Designing a minibinder for ribosomal protein bL21

The starting design is a 67-residue minibinder that lays its first helix across strands and a loop of the large ribosomal subunit protein bL21, with support from its second helix. All structures and binding outcomes here come from computation, not experiment.

Target sequence: MSKYAIIETGGKQYRVEEGQPVITERLPDSQAGSKVAFDRVLVIGAEGKTKIGQPYVKGAKVSGTVAAEFKGEKIKVFKYKRKTRQARRRGHRQIYTKTLIQEIRG

Starting design: DEALKKMIGALIILLEYADPNDVEKYREIVRLLREAVREAKDPDFRRRARRDLRFYEAKLREAERRQ

Here is the predicted structure of the unmutated complex.
């Protein structure tokens, strides 16, 4: 049985599933082993039922544990969008957080 | 405009993983896109919403045929 959700963090949206990892842009003040919660949940789906927020589903929460933090490669920024290349600075590398999703409540 | 952008964006992600016969999800994104075309203040957002509305209305008709 997989619950899924669409969450928003850092101005970006991610599809997440219970028991699966998600890779996001860096979560501030986190490191491997940190427990994290995402309160900005736009959609929750389970077994044929879908809750769609306006824009956030009230009372929803997605929780997990950070598995890793790592730097992205420079080429990823180039392939994403031309606009993001303008915001990129010399020596800048995007840091990503891998989080194992443990529970989608809502 | 920001709430509508977030809701439409989330539904587009949802539909990338959805059953193509899921009429209800296509009805919902069409409803939100129609709202955006009527009420969005940002002309670029409104133009994108009208383009996406045409696309998702066609998908909705296809999904309804298969029911």
């Amino acid at each position: 049985m997989s619950k899924y959700a669409i969450i928003e963090t850092g101005g970006k949206q991610y599809r997440v599933e219970e028991g699966q990892p998600v890779i996001t842009e860096r979560l501030p003040d986190s490191q491997a082993g940190s427990k994290v919660a995402f309160d900005r949940v736009l959609v929750i789906g389970a077994e044929g039922k879908t809750k769609i927020g306006q824009p956030y589903v009230k009372g929803a929460k997605v929780s997990g544990t950070v598995a890793a933090e790592f730097k992205g490669e420079k080429i990823k920024v180039f392939k994403y969008k031309r606009k993001t290349r303008q915001a990129r600075r010399r020596g800048h590398r995007q840091i990503y957080t891998k989080t194992l999703i443990q529970e989608i409540r809502g | 405009d920001e709430a509508l952008k977030k809701m439409i964006g989330a539904l587009i992600i949802l539909l990338e993983y959805a059953d193509p016969n899921d009429v209800e999800k296509y009805r919902e994104i069409v409803r939100l896109l129609r709202e955006a075309v009527r009420e969005a203040k940002d002309p670029d957002f409104r133009r994108r919403a009208r383009r996406d509305l045409r696309f998702y209305e066609a998908k909705l008709r296809e999904a309804e045929r298969r029911q």

On binder helix 1, Ala3 and Met7 rest on the target loop around Pro55, and Lys6 forms a salt bridge with target Glu8. Binder Ala10, Leu11, Ile13, Leu14 and Tyr17 lie along the strands. From helix 2, Lys25 and Glu28 reach target Thr50 and Ile52. Each trial edits the best design so far, called the parent.

Trial 1. Could you check whether p.Met7Thr gives the target a stronger partner than the parent?

Result: No, a weaker one is predicted. Binder Met7 lies against target Gln54 and Pro55, whereas threonine only grazes Ile52, Gly53 and Pro55. The shorter side chain probably covers too little of the loop here.

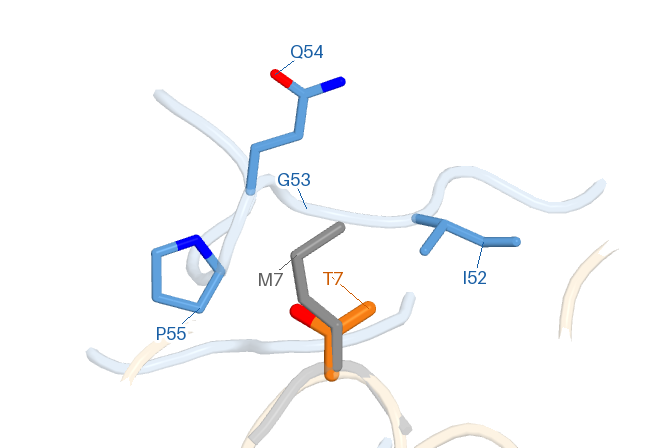
The p.Met7Thr edit, old side chain gray and new one orange, with target Ile52, Gly53, Gln54 and Pro55 in blue. Throughout, dashed lines are the polar contacts of just the one model drawn; the discussion ignores those that don't recur across predictions.

Trial 2. Up, down or flat: how does p.Ala3Pro affect binding?

Result: Up, by prediction, and this becomes the parent. Both residues rest against target Pro55, so the contacts do not explain the gain. Proline restricts the backbone and may steady the start of helix 1.

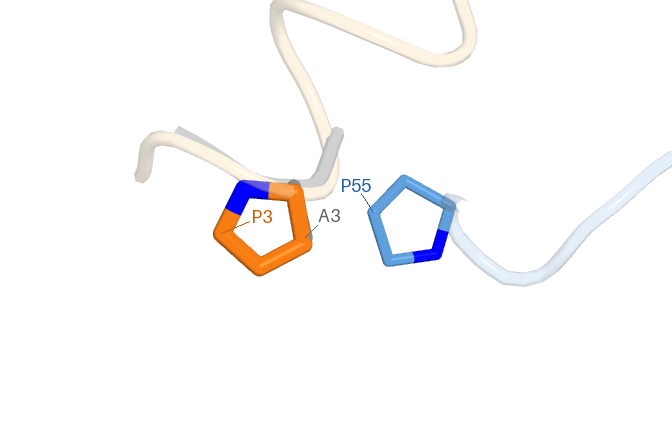
The p.Ala3Pro edit beside target Pro55.

Trial 3. With binder Pro3 in place, is p.Met7Thr a good or bad idea for binding?

Result: Bad idea; predicted binding drops sharply. Threonine trades packing against target Gln54 and Pro55 for a hydrogen bond to the Gly53 backbone. Binder Leu14 and Lys25 also lose their packing against target Val43 and Thr50, and the new bond apparently cannot compensate in this setting.

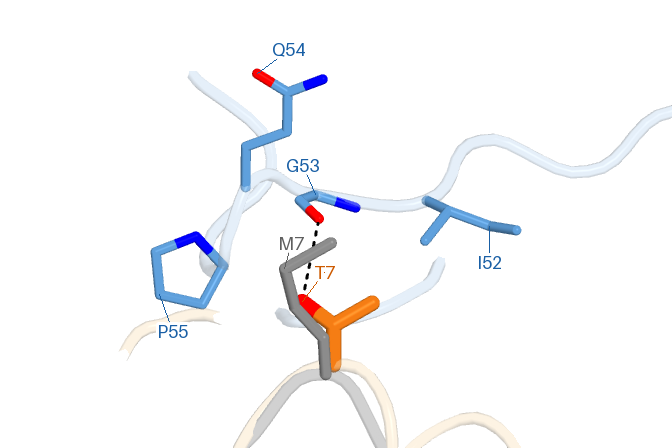
The p.Met7Thr edit with target Ile52 through Pro55.

Trial 4. Does p.Met7Arg give the target a stronger partner?

Result: No, a far weaker one in the model. Arginine still reaches target Gln54 and Pro55, but binder Lys6 loses its backbone hydrogen bond to target Gln13. A long, charged side chain may seat the helix less well.

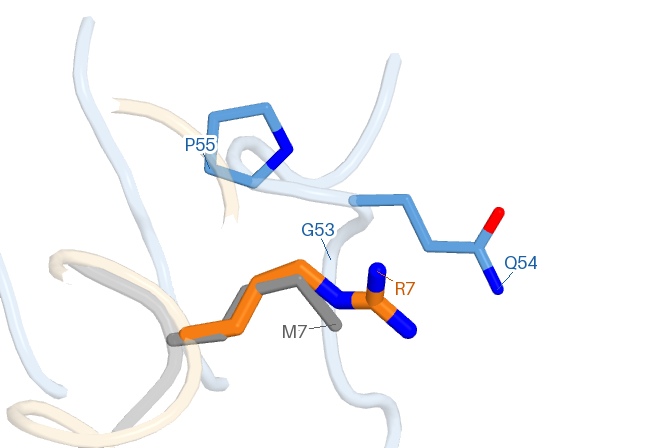
The p.Met7Arg edit near target Gly53, Gln54 and Pro55.

Trial 5. Is binding up, down or flat with p.Ala10Met?

Result: Far down, as computed. Binder Ala10 nestles against target Leu42 and makes a backbone hydrogen bond to Gln13. With methionine the binder cannot be placed reliably, suggesting too little room where the helix approaches the strands.

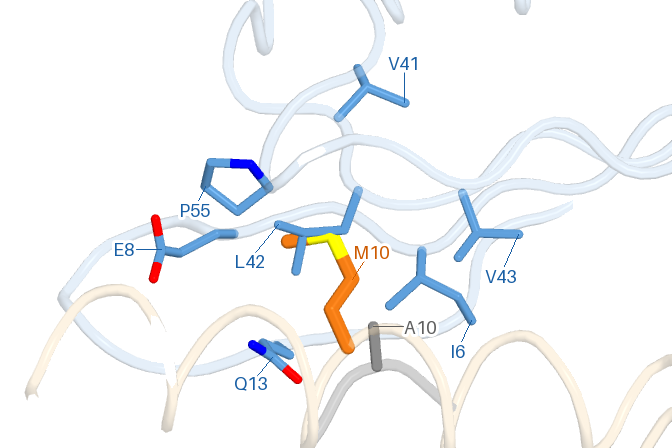
The p.Ala10Met variant laid onto the parent's pose, among target residues including Ile6, Gln13 and Leu42.

Trial 6. How about p.Glu39Arg: good idea or bad?

Result: Neither, really. Predicted binding holds steady, and the parent stays. Neither side chain at this helix 2 position makes lasting contact with the target, which probably explains why reversing the charge matters little.

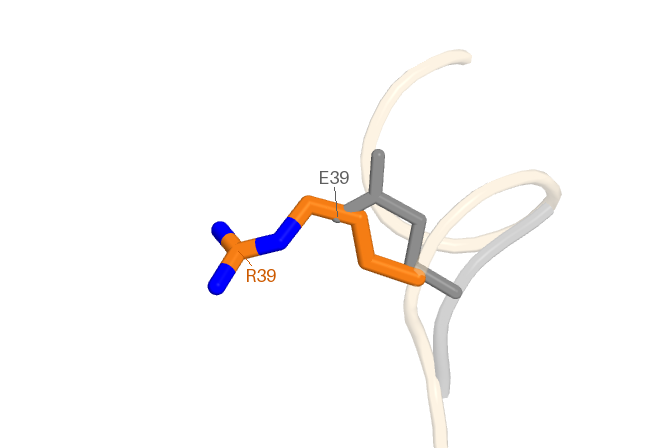
The p.Glu39Arg edit, with no target residue close enough to draw.

Trial 7. Would p.Ala10Leu make a stronger partner than the parent?

Result: No, a much weaker one is expected. Alanine's fit against target Leu42 gives way to an uncertain binding arrangement. Leucine suits a nonpolar surface chemically, so its bulk is the likelier problem.

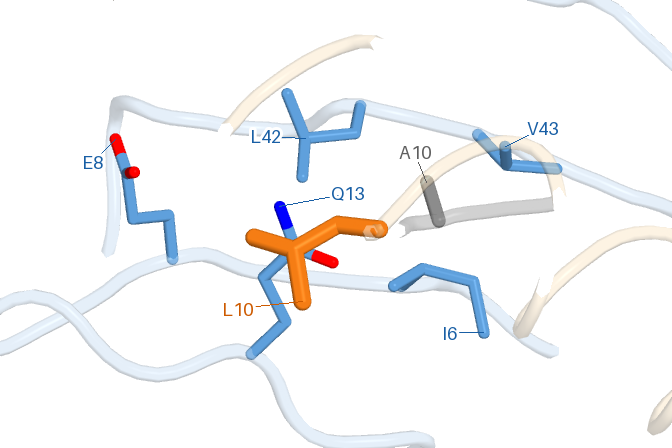
The p.Ala10Leu variant laid onto the parent's pose, with target Ile6, Glu8, Gln13, Leu42 and Val43.

Trial 8. Up, down or flat: what does p.Met7Thr/p.Gly9Arg/p.Lys25Leu do to binding?

Result: Up in the model, and all three edits enter the parent. Binder Thr7 exchanges methionine's loop packing for a hydrogen bond to the target Gly53 backbone. Arg9 leans on target Gln13, which glycine only brushed, and Leu25 stays against target Thr50 without lysine's hydrogen bond.

Elsewhere, binder Lys6 gains a hydrogen bond to target Tyr56 and Glu28 regains contact with target Ile52, while Leu14 leaves target Val43. Since threonine alone was unfavorable twice, its value seems to depend on context, and no single edit can take the credit.

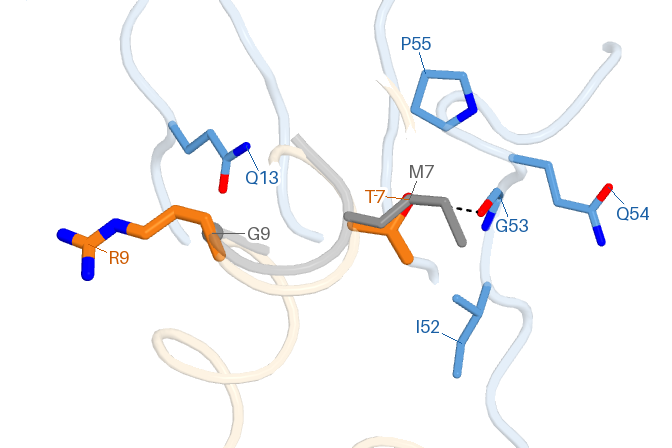
The p.Met7Thr/p.Gly9Arg edits with target Gln13 and Ile52 through Pro55.

Trial 9. Is p.Glu28Asn a good or bad idea for binding?

Result: Neither; computed binding is about the same, so Glu28 stays. Asparagine also touches target Ile52, suggesting that the charge is dispensable. Binder Leu11 and Leu14 pick up target Val43, and Leu14 reaches target Arg15, but Leu25 loses target Thr50.

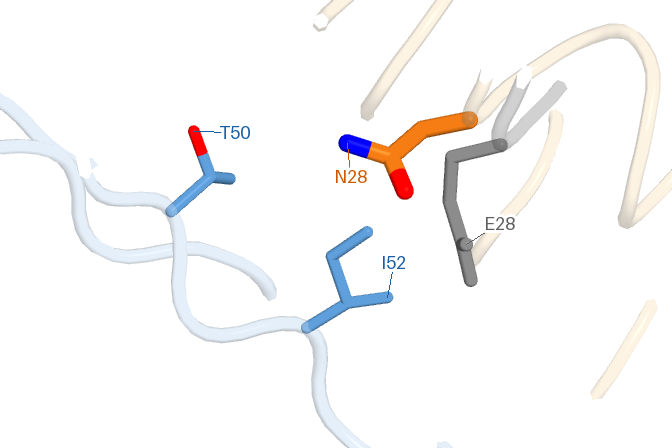
The p.Glu28Asn edit beside target Thr50 and Ile52.

Trial 10. Can you tell whether p.Leu14Trp gives the target a stronger partner?

Result: Yes, a stronger one is predicted, and it becomes the parent. Leucine touches target Tyr4 and Ile6; tryptophan keeps both and adds Ala5, Val43, Ile44, Gly45 and Thr50. Its broad ring system plausibly covers a largely nonpolar patch that leucine leaves open. That appears to outweigh the packing lost between binder Lys6 and target Pro55, and between binder Ile13 and target Gln13.

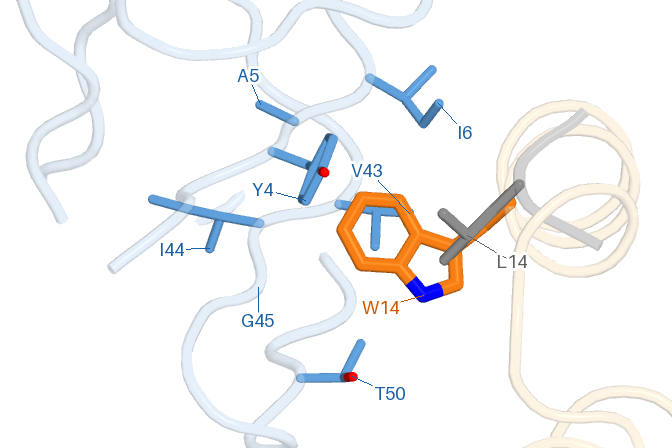
The p.Leu14Trp edit among target Tyr4 through Ile6, Val43 through Gly45, and Thr50.

Trial 11. Does p.Pro3Asp/p.Thr7Met/p.Trp14Leu send binding up, send it down or leave it flat?

Result: Steeply down, by prediction. Binder Asp3 still meets target Pro55, and Met7 swaps the bond to target Gly53 for packing against Gln54 and Pro55. Of tryptophan's target partners, Leu14 retains only Tyr4. Uncovering that patch probably contributes, although this trial cannot separate the edits.

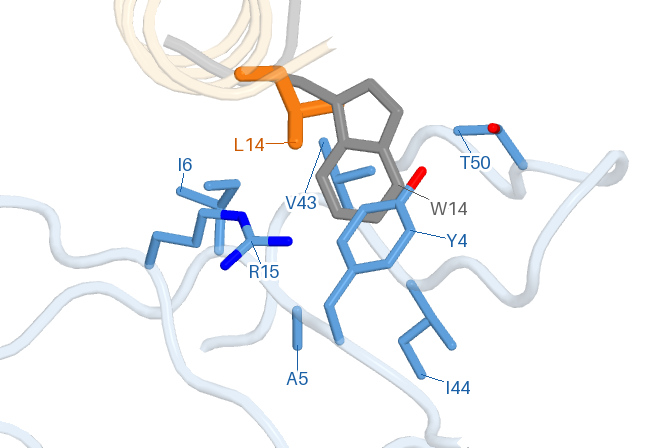
The p.Trp14Leu edit with target residues including Tyr4, Ile6, Val43 and Thr50.

Trial 12. Good idea or bad: p.Thr7Ile/p.Arg9Leu/p.Leu11Met?

Result: Neither. Modelled binding holds roughly level, and the parent is kept. Binder Ile7 gives up the hydrogen bond but fits against target Leu42, Ile52, Gly53 and Pro55. Leu9 and Met11 preserve the contacts with target Gln13 and Ile52, respectively. Nonpolar packing may make up for the missing bond.

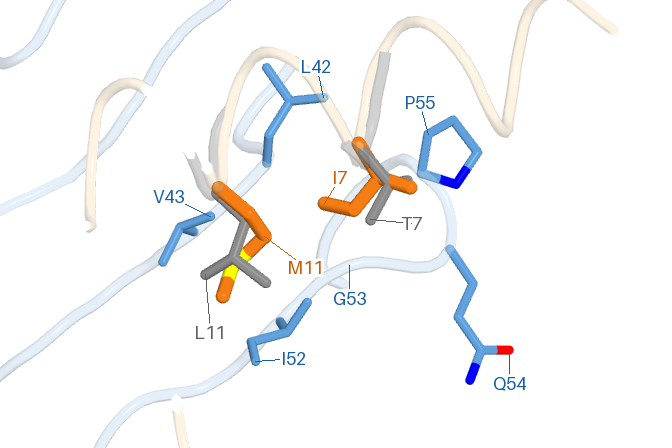
The p.Thr7Ile/p.Leu11Met edits near target Leu42, Val43 and Ile52 through Pro55.

Trial 13. Does the target get a stronger partner from p.Arg9Thr?

Result: No, an about equivalent one in the model, so Arg9 stays. Threonine rests against target Gln13 as arginine does, suggesting that this contact needs neither length nor positive charge.

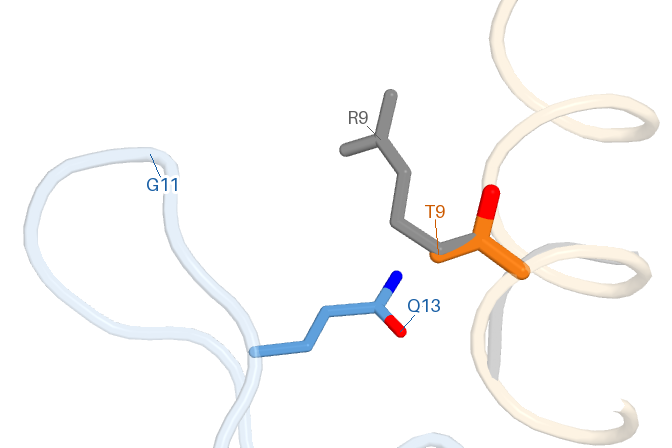
The p.Arg9Thr edit beside target Gly11 and Gln13.

Trial 14. Up, down or flat: how does p.Ala10Leu affect binding in the present parent?

Result: Far down, as predicted for the earlier parent too. Binder Ala10 now tucks against target Ile6 as well as Leu42, keeping its backbone bond to Gln13. Leucine leaves no dependable placement, so the intervening edits seem to have opened no extra room.

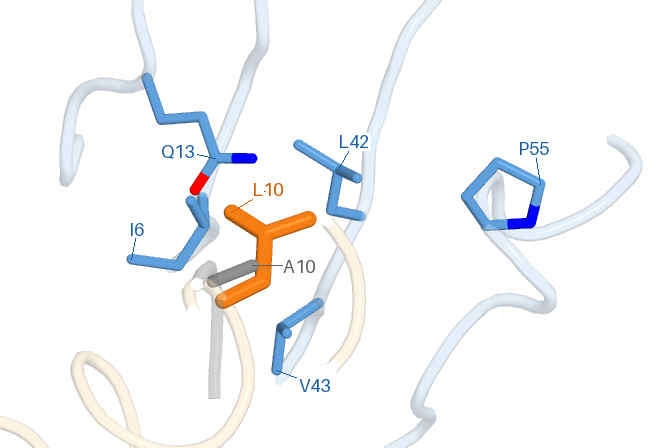
The p.Ala10Leu variant laid onto the parent's pose, with target Ile6, Gln13, Leu42, Val43 and Pro55.

Trial 15. And p.Pro3Asp by itself: good idea or bad?

Result: Bad idea; expected binding falls a long way. Aspartate keeps the contact with target Pro55, but binder Thr7 loses its hydrogen bond to target Gly53. Proline may position this end of the helix, and its nonpolar ring probably suits the target's proline better than a charged group does.

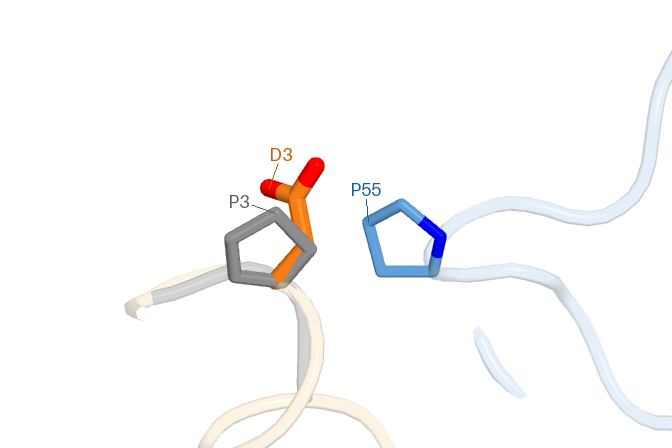
The p.Pro3Asp edit next to target Pro55.

Trial 16. Could you check whether p.Lys6Ile/p.Tyr17Asp/p.Leu25His makes a stronger partner?

Result: No, a far weaker one is computed. In the parent, Lys6 engages target Glu8, Gln13 and Tyr56, Tyr17 lies against target Arg15, and Leu25 meets target Thr50. The variant's placement is too uncertain to assign contacts. Isoleucine cannot form lysine's salt bridge, but any of the edits could contribute.

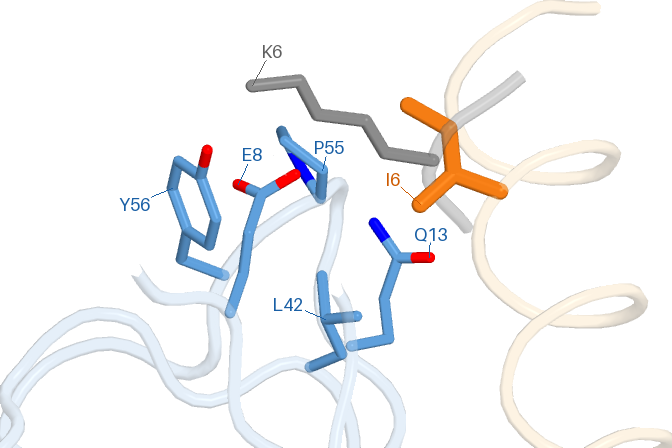
The p.Lys6Ile edit with target Glu8, Gln13, Leu42, Pro55 and Tyr56.

Trial 17. Is binding up, down or flat after p.Thr7Arg?

Result: Down, according to the prediction. Arginine lies along target Gln54 and Pro55 but forfeits threonine's hydrogen bond to Gly53. It has now fared worse than both methionine and threonine, so simply reaching the loop seems insufficient.

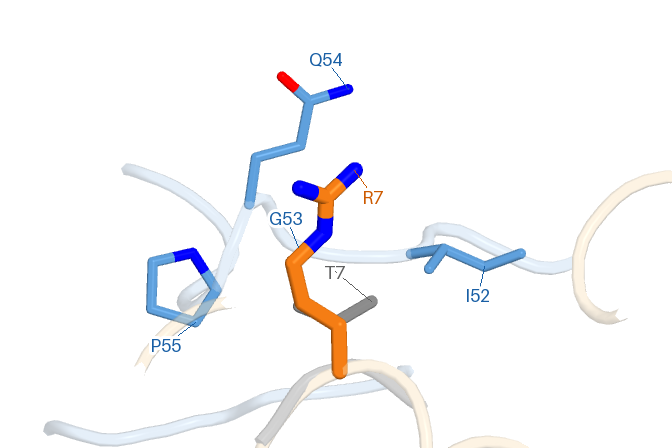
The p.Thr7Arg edit alongside target Ile52 through Pro55.

Trial 18. Is p.Lys6Thr/p.Tyr17Glu/p.Glu28Gln a good or bad idea?

Result: Bad idea; modelled binding drops heavily, and no trustworthy arrangement emerges. The edits remove the charge that pairs with target Glu8 and the ring against target Arg15, and neutralize a side chain beside target Ile52. Binder Glu17 could in principle pair with that arginine, but nothing here shows such a benefit. The individual effects remain unresolved.

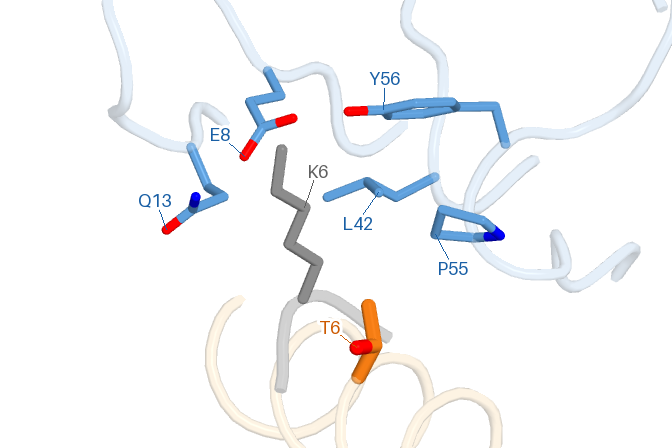
The p.Lys6Thr edit near target Glu8, Gln13, Leu42, Pro55 and Tyr56.

Trial 19. Would p.Lys6Asp give the target a stronger partner?

Result: No, a much weaker one is predicted, with no reliable placement. Binder Lys6 makes a salt bridge to target Glu8 and a hydrogen bond to Tyr56. Aspartate is shorter and negative, so it probably replaces attraction to Glu8 with repulsion.

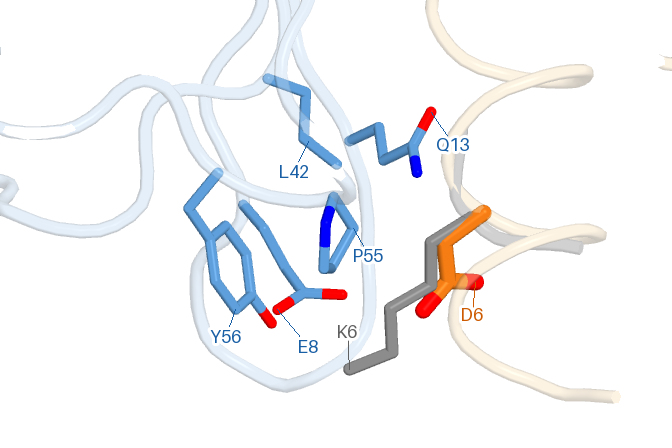
The p.Lys6Asp variant laid onto the parent's pose, with target Glu8, Gln13, Leu42, Pro55 and Tyr56.

The best design comes from trial 10 and carries p.Ala3Pro/p.Met7Thr/p.Gly9Arg/p.Leu14Trp/p.Lys25Leu. It is predicted to bind far better than the start, with a confidently modelled interface.

Final design: DEPLKKTIRALIIWLEYADPNDVELYREIVRLLREAVREAKDPDFRRRARRDLRFYEAKLREAERRQ

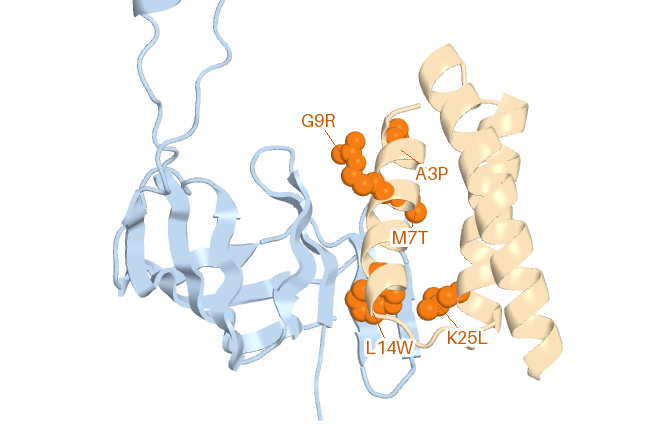
The whole final complex, target pale blue and binder pale orange, with side chains that differ from the start as orange spheres.

For this target, the predictions favor an interface carried by binder helix 1: proline at position 3 against target Pro55, a positive lysine at 6 facing target Glu8 and Tyr56, a small alanine at 10 against target Ile6 and Leu42, and a broad tryptophan at 14 across the strands around target Tyr4 and Val43. At position 7, threonine bonded to the target Gly53 backbone is favored only in context, having entered with Arg9 and Leu25; isoleucine is tolerated in one combination.

Binder positions 9, 28 and 39 appear more forgiving. Leu11, Ile13, Tyr17 and Leu25 supply supporting contacts from the binder, though none is edited alone. The predictions argue against aspartate at 3 or 6, arginine at 7, bulky residues at 10, and combinations that replace both Lys6 and Tyr17.